The nanobody covers a patch of its target, a WYL domain-containing protein from Bacillales, where hydrophobic and aromatic strand residues lie beside an arginine-rich helix and loop.

Target sequence: MIRQLEHYRRRGCRVEVIYLDRHGRFSQREVVILSIRGGRVRVYCYAKDGIRELIAENILAIMPAKGIAS

Starting nanobody: EVQLVESGGGLVQPGGSLRLSCVGSGRTLHDYPIGWYRQAPGQEPEFLARIFRSGFTNYADSVKGRFTISRDLAKSTVYLQMDYLKPEDTAVYYCNAQSSHGTSDAWGQGTQVTVSS

A model of the two together, with the target as the first chain:
């Protein structure tokens, strides 16, 4: 997972992540990966129009977001 | 309709500086994160910098400390200040409006930057 996060961070592209929150619920979020430090991932979250910090271990899946320019 | 037009490219000597401009139509700069990419012949496009709607900025490692993204919302313009230019910075530079769900990103036509002695 960390290698995938670093790959998308370097490309600056919009991605979709499946995230496990502290209540055990899944969410799908559109984000841009900004930085990765010590198991923490700083992202720009499109839904919130703001910066969020995610726990890398709770990112269950990551994929390119629909609408990425070819 | 999202439209972006880049300008400010040209020929510059190594160590020199250029400032690129990206003018967006209508409310584009208010509605979309705006980024800069570059592409040299035979290479994949490379992300350089993005300014988000909130004003937060993100930079690629390769240009951190040399390039600065900024904007003037009143002029509907995003800037890329490029300092300490190297021959490796030679490329076509593109402005990008990062699309939301259901649409493709918008791209400008590109502006050529050539760094050569």
């Amino acid at each position: 997972m960390i290698r995938q996060l670093e790959h998308y961070r370097r490309r600056g592209c919009r991605v979709e992540v499946i995230y496990l929150d502290r209540h055990g619920r899944f969410s799908q979020r559109e984000v841009v990966i900004l930085s990765i430090r010590g198991g923490r991932v700083r992202v720009y979250c499109y839904a919130k129009d703001g910066i969020r910090e995610l726990i890398a271990e709770n990112i269950l899946a990551i994929m390119p977001a629909k609408g990425i320019a070819s | 309709e999202v439209q972006l037009v880049e300008s400010g490219g040209g020929l510059v000597q190594p160590g020199g500086s250029l400032r690129l401009s990206c003018v967006g139509s209508g409310r584009t700069l208010h509605d979309y994160p705006i980024g800069w990419y570059r592409q040299a012949p035979g290479q994949e496009p490379e992300f350089l910098a993005r300014i988000f709607r909130s004003g937060f900025t993100n930079y690629a490692d390769s240009v951190k400390g040399r390039f600065t993204i900024s904007r003037d919302l009143a002029k509907s313009t995003v800037y890329l200040q490029m300092d300490y230019l190297k021959p490796e910075d030679t490329a076509v530079y593109y402005c990008n409006a990062q699309s939301s769900h259901g649409t493709s990103d918008a791209w400008g036509q590109g502006t050529q930057v050539t760094v050569s002695s």

Numbering runs sequentially along each chain, and all changes are in the nanobody. The structures are modeled, so every effect on binding here is a prediction, not a measurement.

## Mutant 1: H101R

H101 in CDR3 only grazes target R14, E30 and K66. With H101R, predicted affinity is maintained. The arginine just brushes target E30 without forming a salt bridge, and the starting design remains the current lead.

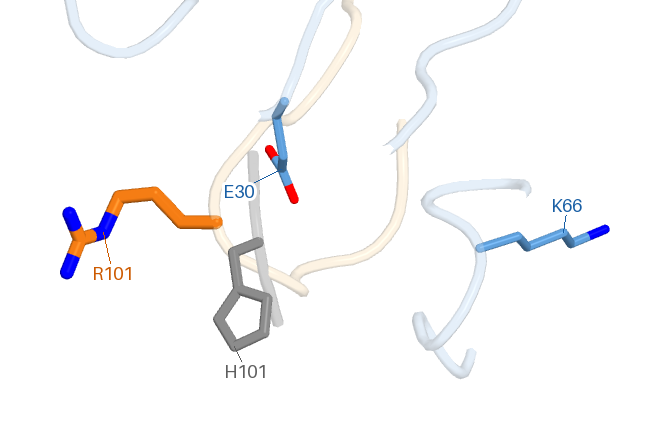
H101R near target E30 and K66, with the old side chain gray, the new one orange and target residues blue. Throughout, dashed lines are the polar contacts of just the one model drawn; the text counts only contacts that most of the models share.

## Mutant 2: N58F, S100Y, G102I

N58 in CDR2 rests on target L34. In CDR3, S100 makes a backbone hydrogen bond to target R14, and G102 has no lasting contact. This variant is predicted to bind less avidly than the current lead. It has no reliable modeled pose, so the contacts cannot show which change is responsible.

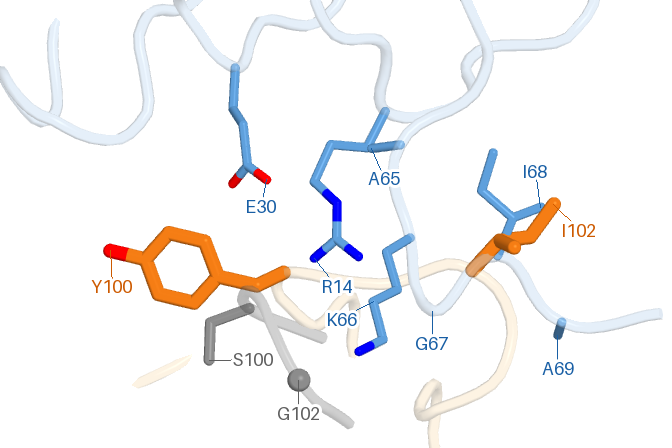
S100Y and G102I overlaid on the earlier pose, near target R14, E30 and A65 through A69.

## Mutant 3: S100Y

Here S100, with its backbone bond to target R14, changes alone. Per the model, S100Y probably does not alter affinity. The tyrosine lies against target R14 and Y46, apparently trading the bond for packing of similar value. The current lead stays.

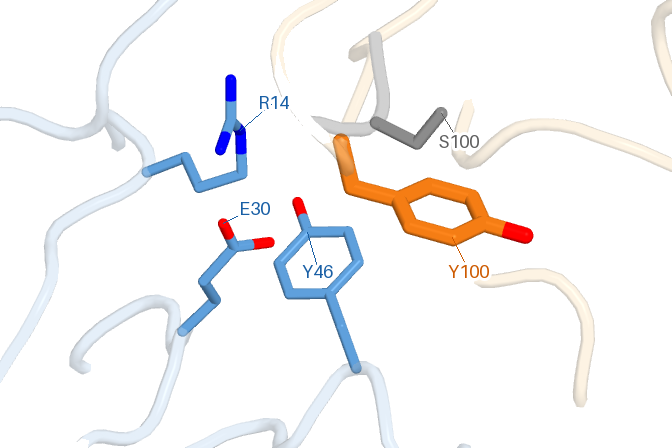
S100Y with target R14, E30 and Y46.

## Mutant 4: F52Y

F52 in CDR2 sits on target V32, L34 and Y44. F52Y is predicted to be unfavorable for binding. No dependable pose emerges, but a plausible reason is that a hydroxyl is costly to bury on this largely hydrophobic patch.

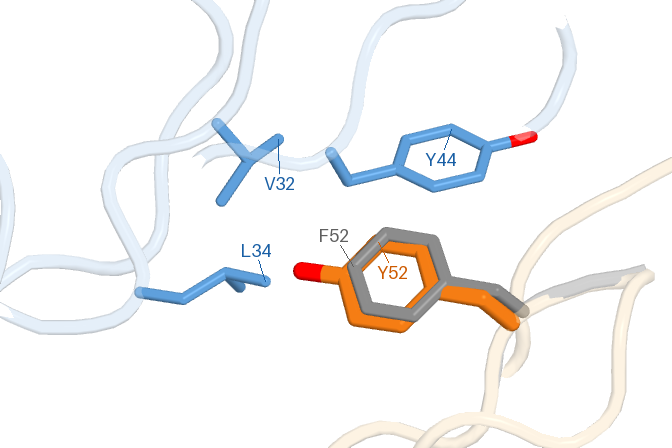
F52Y with target V32, L34 and Y44.

## Mutant 5: S100R

The change again replaces S100, which bonds to target R14 through its backbone. Predicted affinity with S100R holds steady. Arginine keeps that bond, which needs no particular side chain, and adds packing on target Y46 to no evident benefit. It is not kept.

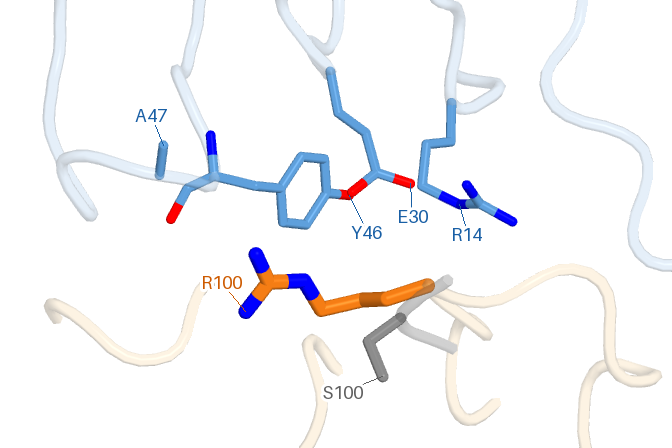
S100R with target R14, E30, Y46 and A47.

## Mutant 6: S54N, F56Y, S100Y

In CDR2, S54 skims target D49 and F56 lies on target L34 and I51, while S100 has its backbone bond to target R14. This variant is predicted to bind more avidly, and it becomes the current lead.

N54 lightly contacts target Y44, D49, G50 and I51, Y56 keeps the old packing, and Y100 rests on target E30 and Y46. Since S100Y alone looks neutral, the CDR2 pair may matter, but neither change is tested alone.

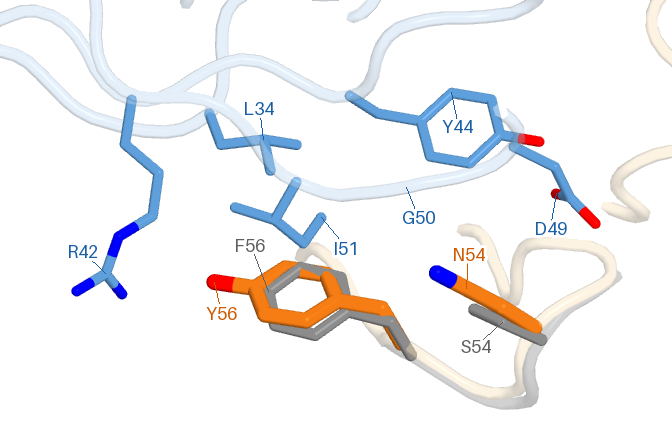
F56Y and S54N with target L34, R42, Y44, D49, G50 and I51.

## Mutant 7: P33V, R53V, Y100F

P33 in CDR1 touches target Y46, R53 in CDR2 forms a salt bridge with target D49, and Y100 lies on target E30 and Y46. Per the model, the combination probably lowers affinity sharply. There is no trustworthy pose. Valine cannot make the salt bridge, which is one possible cause among the three changes.

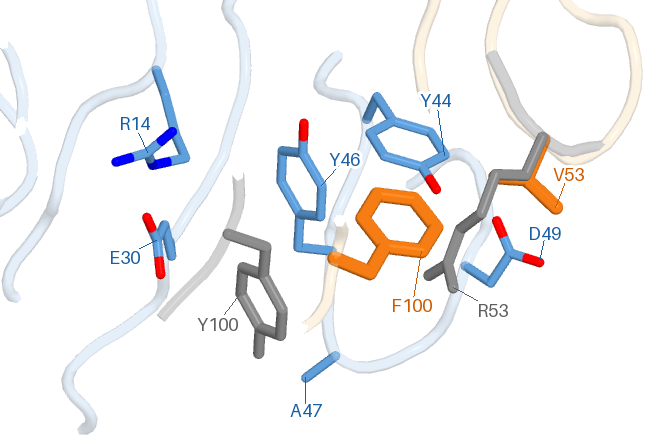
Y100F and R53V overlaid on the earlier pose, near target R14, E30, Y44, Y46, A47 and D49.

## Mutant 8: N54S, Y56F, G102K

N54 grazes the target around D49, Y56 covers target L34 and I51, and G102 skims target R14, K66 and G67. This set is predicted to be unfavorable for binding.

S54 has no lasting contact, F56 packs as before, and K102 brushes target K66 and G67. Nanobody Q98 gains a hydrogen bond to the target G12 backbone. Undoing the CDR2 pair could explain the drop, as could placing lysine near another lysine.

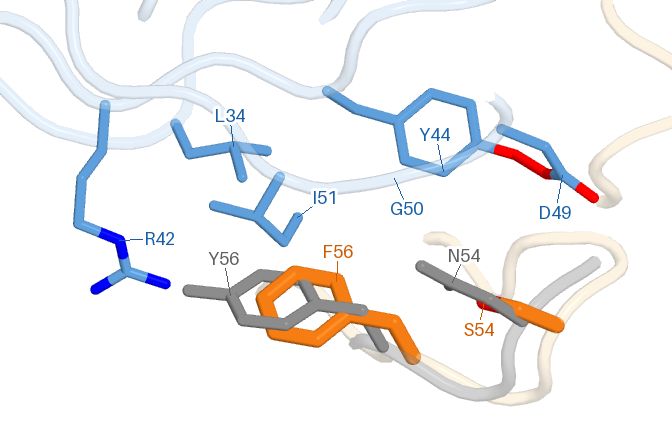
Y56F and N54S with target L34, R42, Y44, D49, G50 and I51.

## Mutant 9: P33E

P33 rests against target Y46. With P33E, computed affinity improves, and this becomes the current lead.

Glutamate keeps the packing and adds a hydrogen bond to target Y46, which proline's side chain cannot make and which plausibly explains the gain. Other contacts shift too: N54 and Y100 bond to the backbone of target D49 and Y46 respectively, while Q98 and S99 lose their bonds to target Y46 and R14.

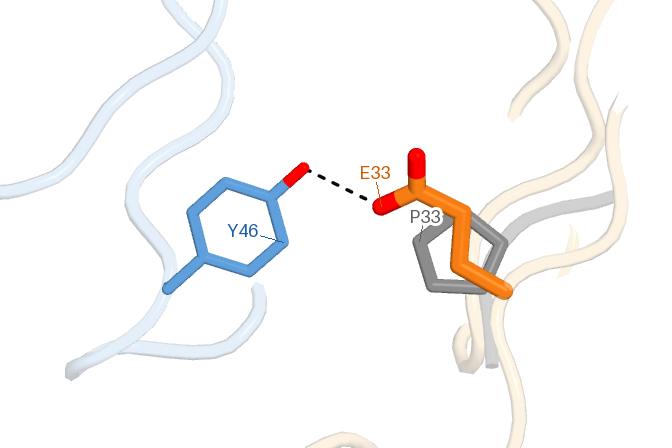
P33E with target Y46.

## Mutant 10: F52Y

F52 still sits on target V32, L34 and Y44, now with E33 in place. The F52Y variant is expected to bind far less avidly than the current lead. Tyrosine keeps target V32 and Y44 but loses L34, and R50 comes off target V32. New CDR3 backbone bonds to target R14 apparently cannot make up for a hydroxyl disturbing the hydrophobic fit.

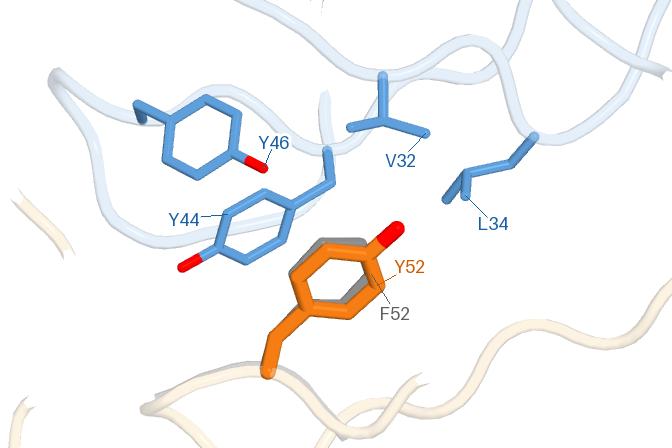
F52Y with target V32, L34, Y44 and Y46.

## Mutant 11: Q98Y

Q98 in CDR3 now makes only glancing contact with target R14. Per the model, Q98Y probably boosts affinity by a large margin, making this the current lead.

The ring packs against target R14 and Y46, and the tyrosine hydrogen bonds to target E30. It seems to suit a spot offering both flat side chains to lie against and a carboxylate for its hydroxyl. The gain comes even though nanobody R50 now sits close to the like-charged target R14.

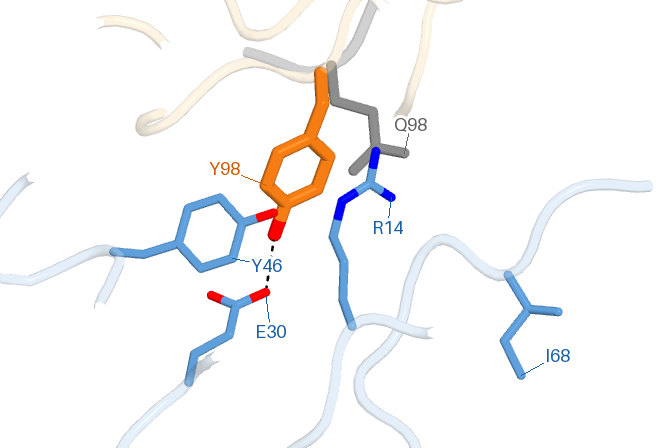
Q98Y with target R14, E30, Y46 and I68.

## Mutant 12: R50F, F52Y, N58M

All three sit in CDR2. R50 bonds to the target G12 backbone and touches target V32, F52 covers target V32, L34, Y44 and Y46, and N58 rests on target L34. Together the changes are predicted to be strongly unfavorable for binding. The model finds no convincing pose. F52Y alone might suffice, so the other two cannot be judged here.

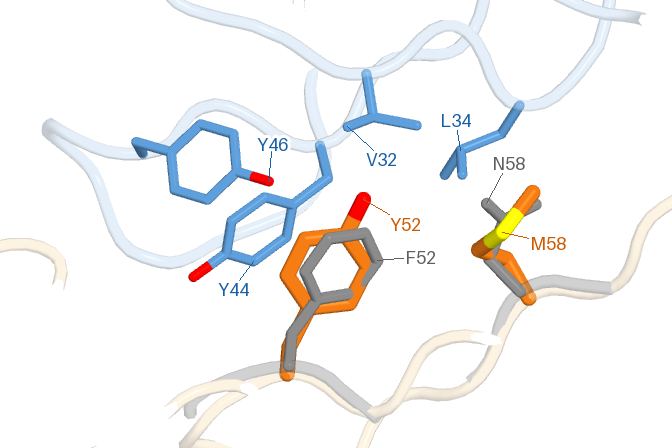
F52Y and N58M overlaid on the earlier pose, near target V32, L34, Y44 and Y46.

## Mutant 13: T103Q

T103 in CDR3 makes no consistent contact with the target. With T103Q, predicted affinity stays about level. Glutamine reaches target E30 with a hydrogen bond, perhaps too exposed to water to count for much. The current lead stands.

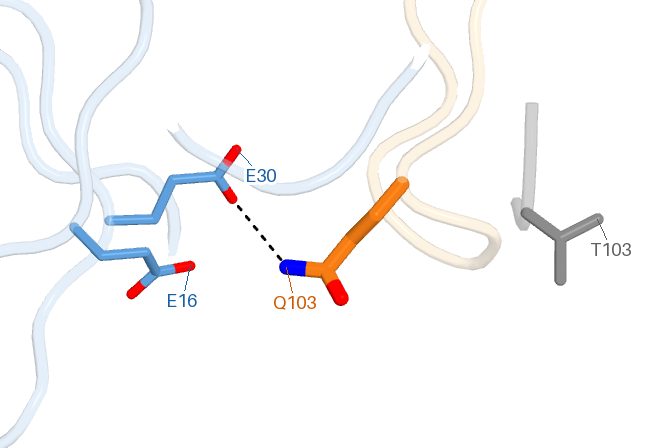
T103Q near target E16 and E30, with the old binder overlaid on the new pose.

## Mutant 14: R50Y

R50 bonds to the target G12 backbone, packs against target V32 and lies near target R14. The R50Y variant is predicted to bind much less avidly than the current lead.

Tyrosine keeps the G12 bond and V32 packing and removes the like-charge pairing, so local contacts do not explain the loss. However, N54 loses a bond and packing at target D49, and Y100 loses its bond to target Y44, suggesting that the ring shifts the wider interface.

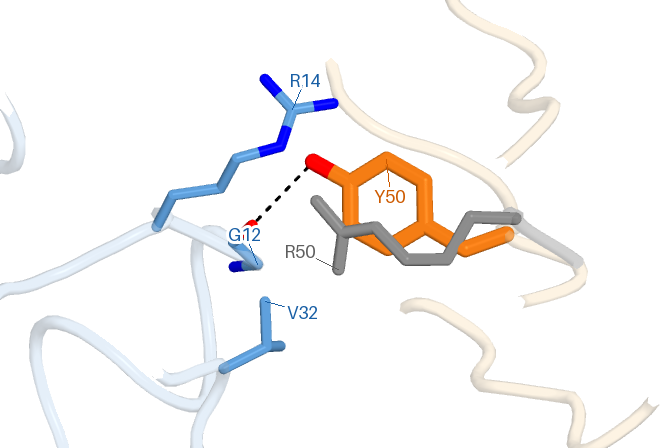
R50Y with target G12, R14 and V32.

## Mutant 15: Y100D

Y100 hydrogen bonds to target Y44 and lies against target Y44 and Y46. Per the model, Y100D probably leaves affinity unchanged. Aspartate retains only the Y46 packing, so this position appears to tolerate very different side chains. Y100 stays in the current lead.

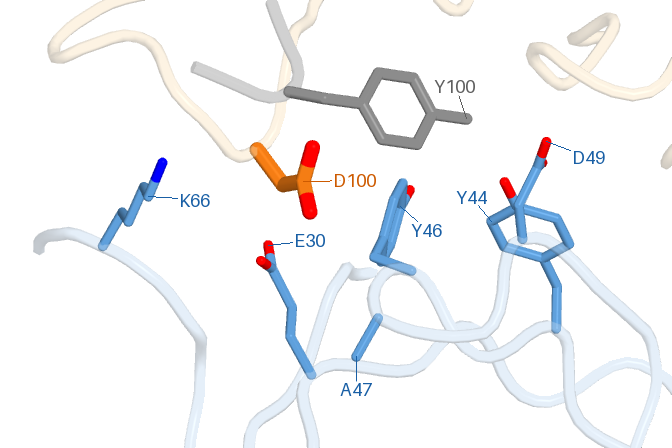
Y100D with target E30, Y44, Y46, A47, D49 and K66.

## Mutant 16: F52W

F52 covers target V32, L34, Y44 and Y46. F52W is expected to be unfavorable for binding. Tryptophan keeps all that packing and adds a hydrogen bond to target Y46, but N54 loses a backbone bond to target D49. As with tyrosine, a larger and more polar ring may fit less well than phenylalanine.

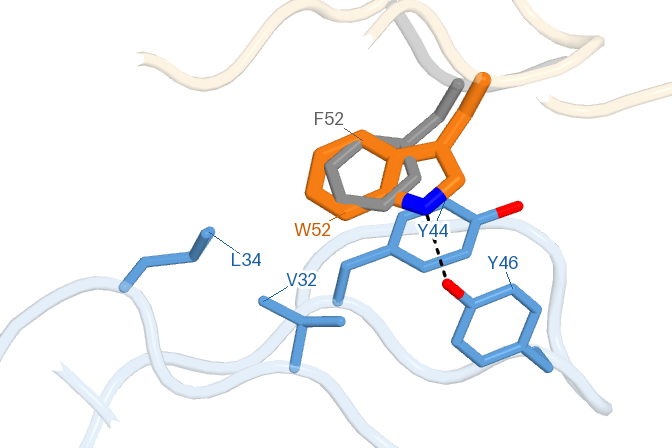
F52W with target V32, L34, Y44 and Y46.

## Mutant 17: Y56D

Y56 lies across target L34 and I51. With Y56D, computed affinity is maintained. Aspartate touches only target I51, suggesting that the ring's contact with L34 is dispensable. The change is not carried forward.

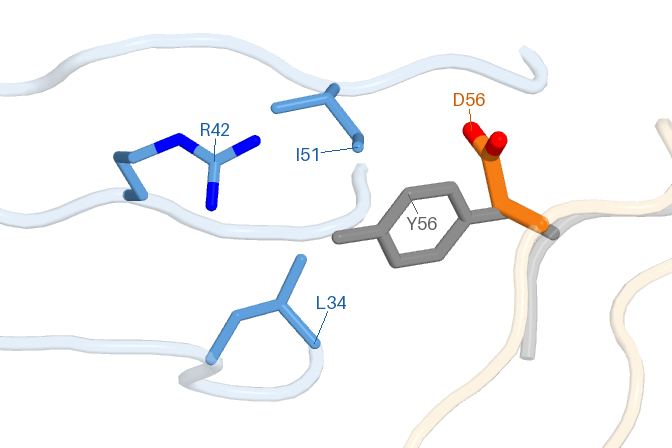
Y56D with target L34, R42 and I51.

## Mutant 18: D105Y

D105 in CDR3 forms a salt bridge with target R14. The D105Y variant is expected to bind less avidly than the current lead. Tyrosine hydrogen bonds to target R14 and packs against it, I68 and A69, but those contacts seem a poor exchange for a complementary charge.

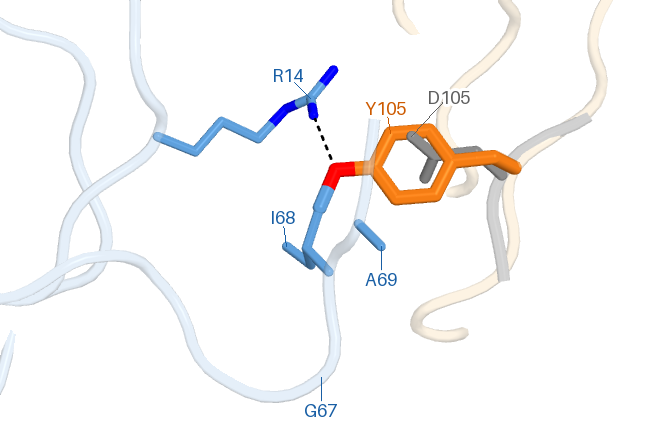
D105Y with target R14 and G67 through A69.

## What this target wants

The best design is mutant 11, carrying P33E, S54N, F56Y, Q98Y and S100Y. It is predicted to bind far better than the start, with a confidently modeled interface.

Final nanobody: EVQLVESGGGLVQPGGSLRLSCVGSGRTLHDYEIGWYRQAPGQEPEFLARIFRNGYTNYADSVKGRFTISRDLAKSTVYLQMDYLKPEDTAVYYCNAYSYHGTSDAWGQGTQVTVSS

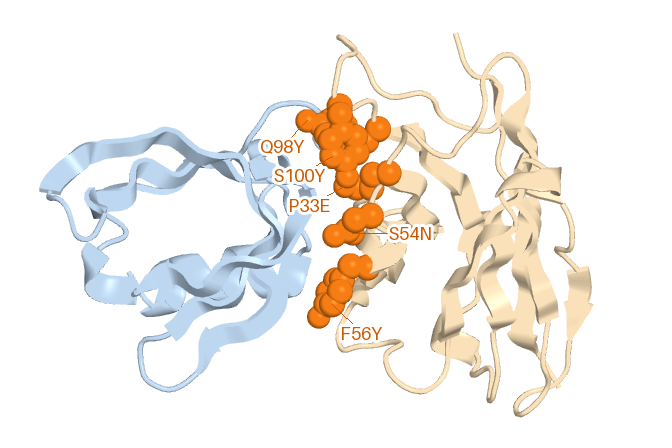
The final complex, with the target pale blue, the nanobody pale orange and side chains that differ from the start as orange spheres.

The predictions favor phenylalanine at nanobody position 52 on the target's V32, L34, Y44 and Y46 patch, and tyrosine at 98 to engage target R14, E30 and Y46. They also favor acidic side chains at 33 and 105. In the final model both form salt bridges with target R14, and E33 also bonds to target Y46.

Arginine at 50 looks worth keeping despite the nearby positive charge. R53 and N54 hold target D49, while framework E44 and D61 pair with target R11 and R9, though none of these four is tested alone.

Positions 56, 100, 101 and 103 appear tolerant of the substitutions tried. The predictions argue against tyrosine or tryptophan at 52 and against swapping the charges at 50 or 105 for tyrosine, even when the new ring adds contacts.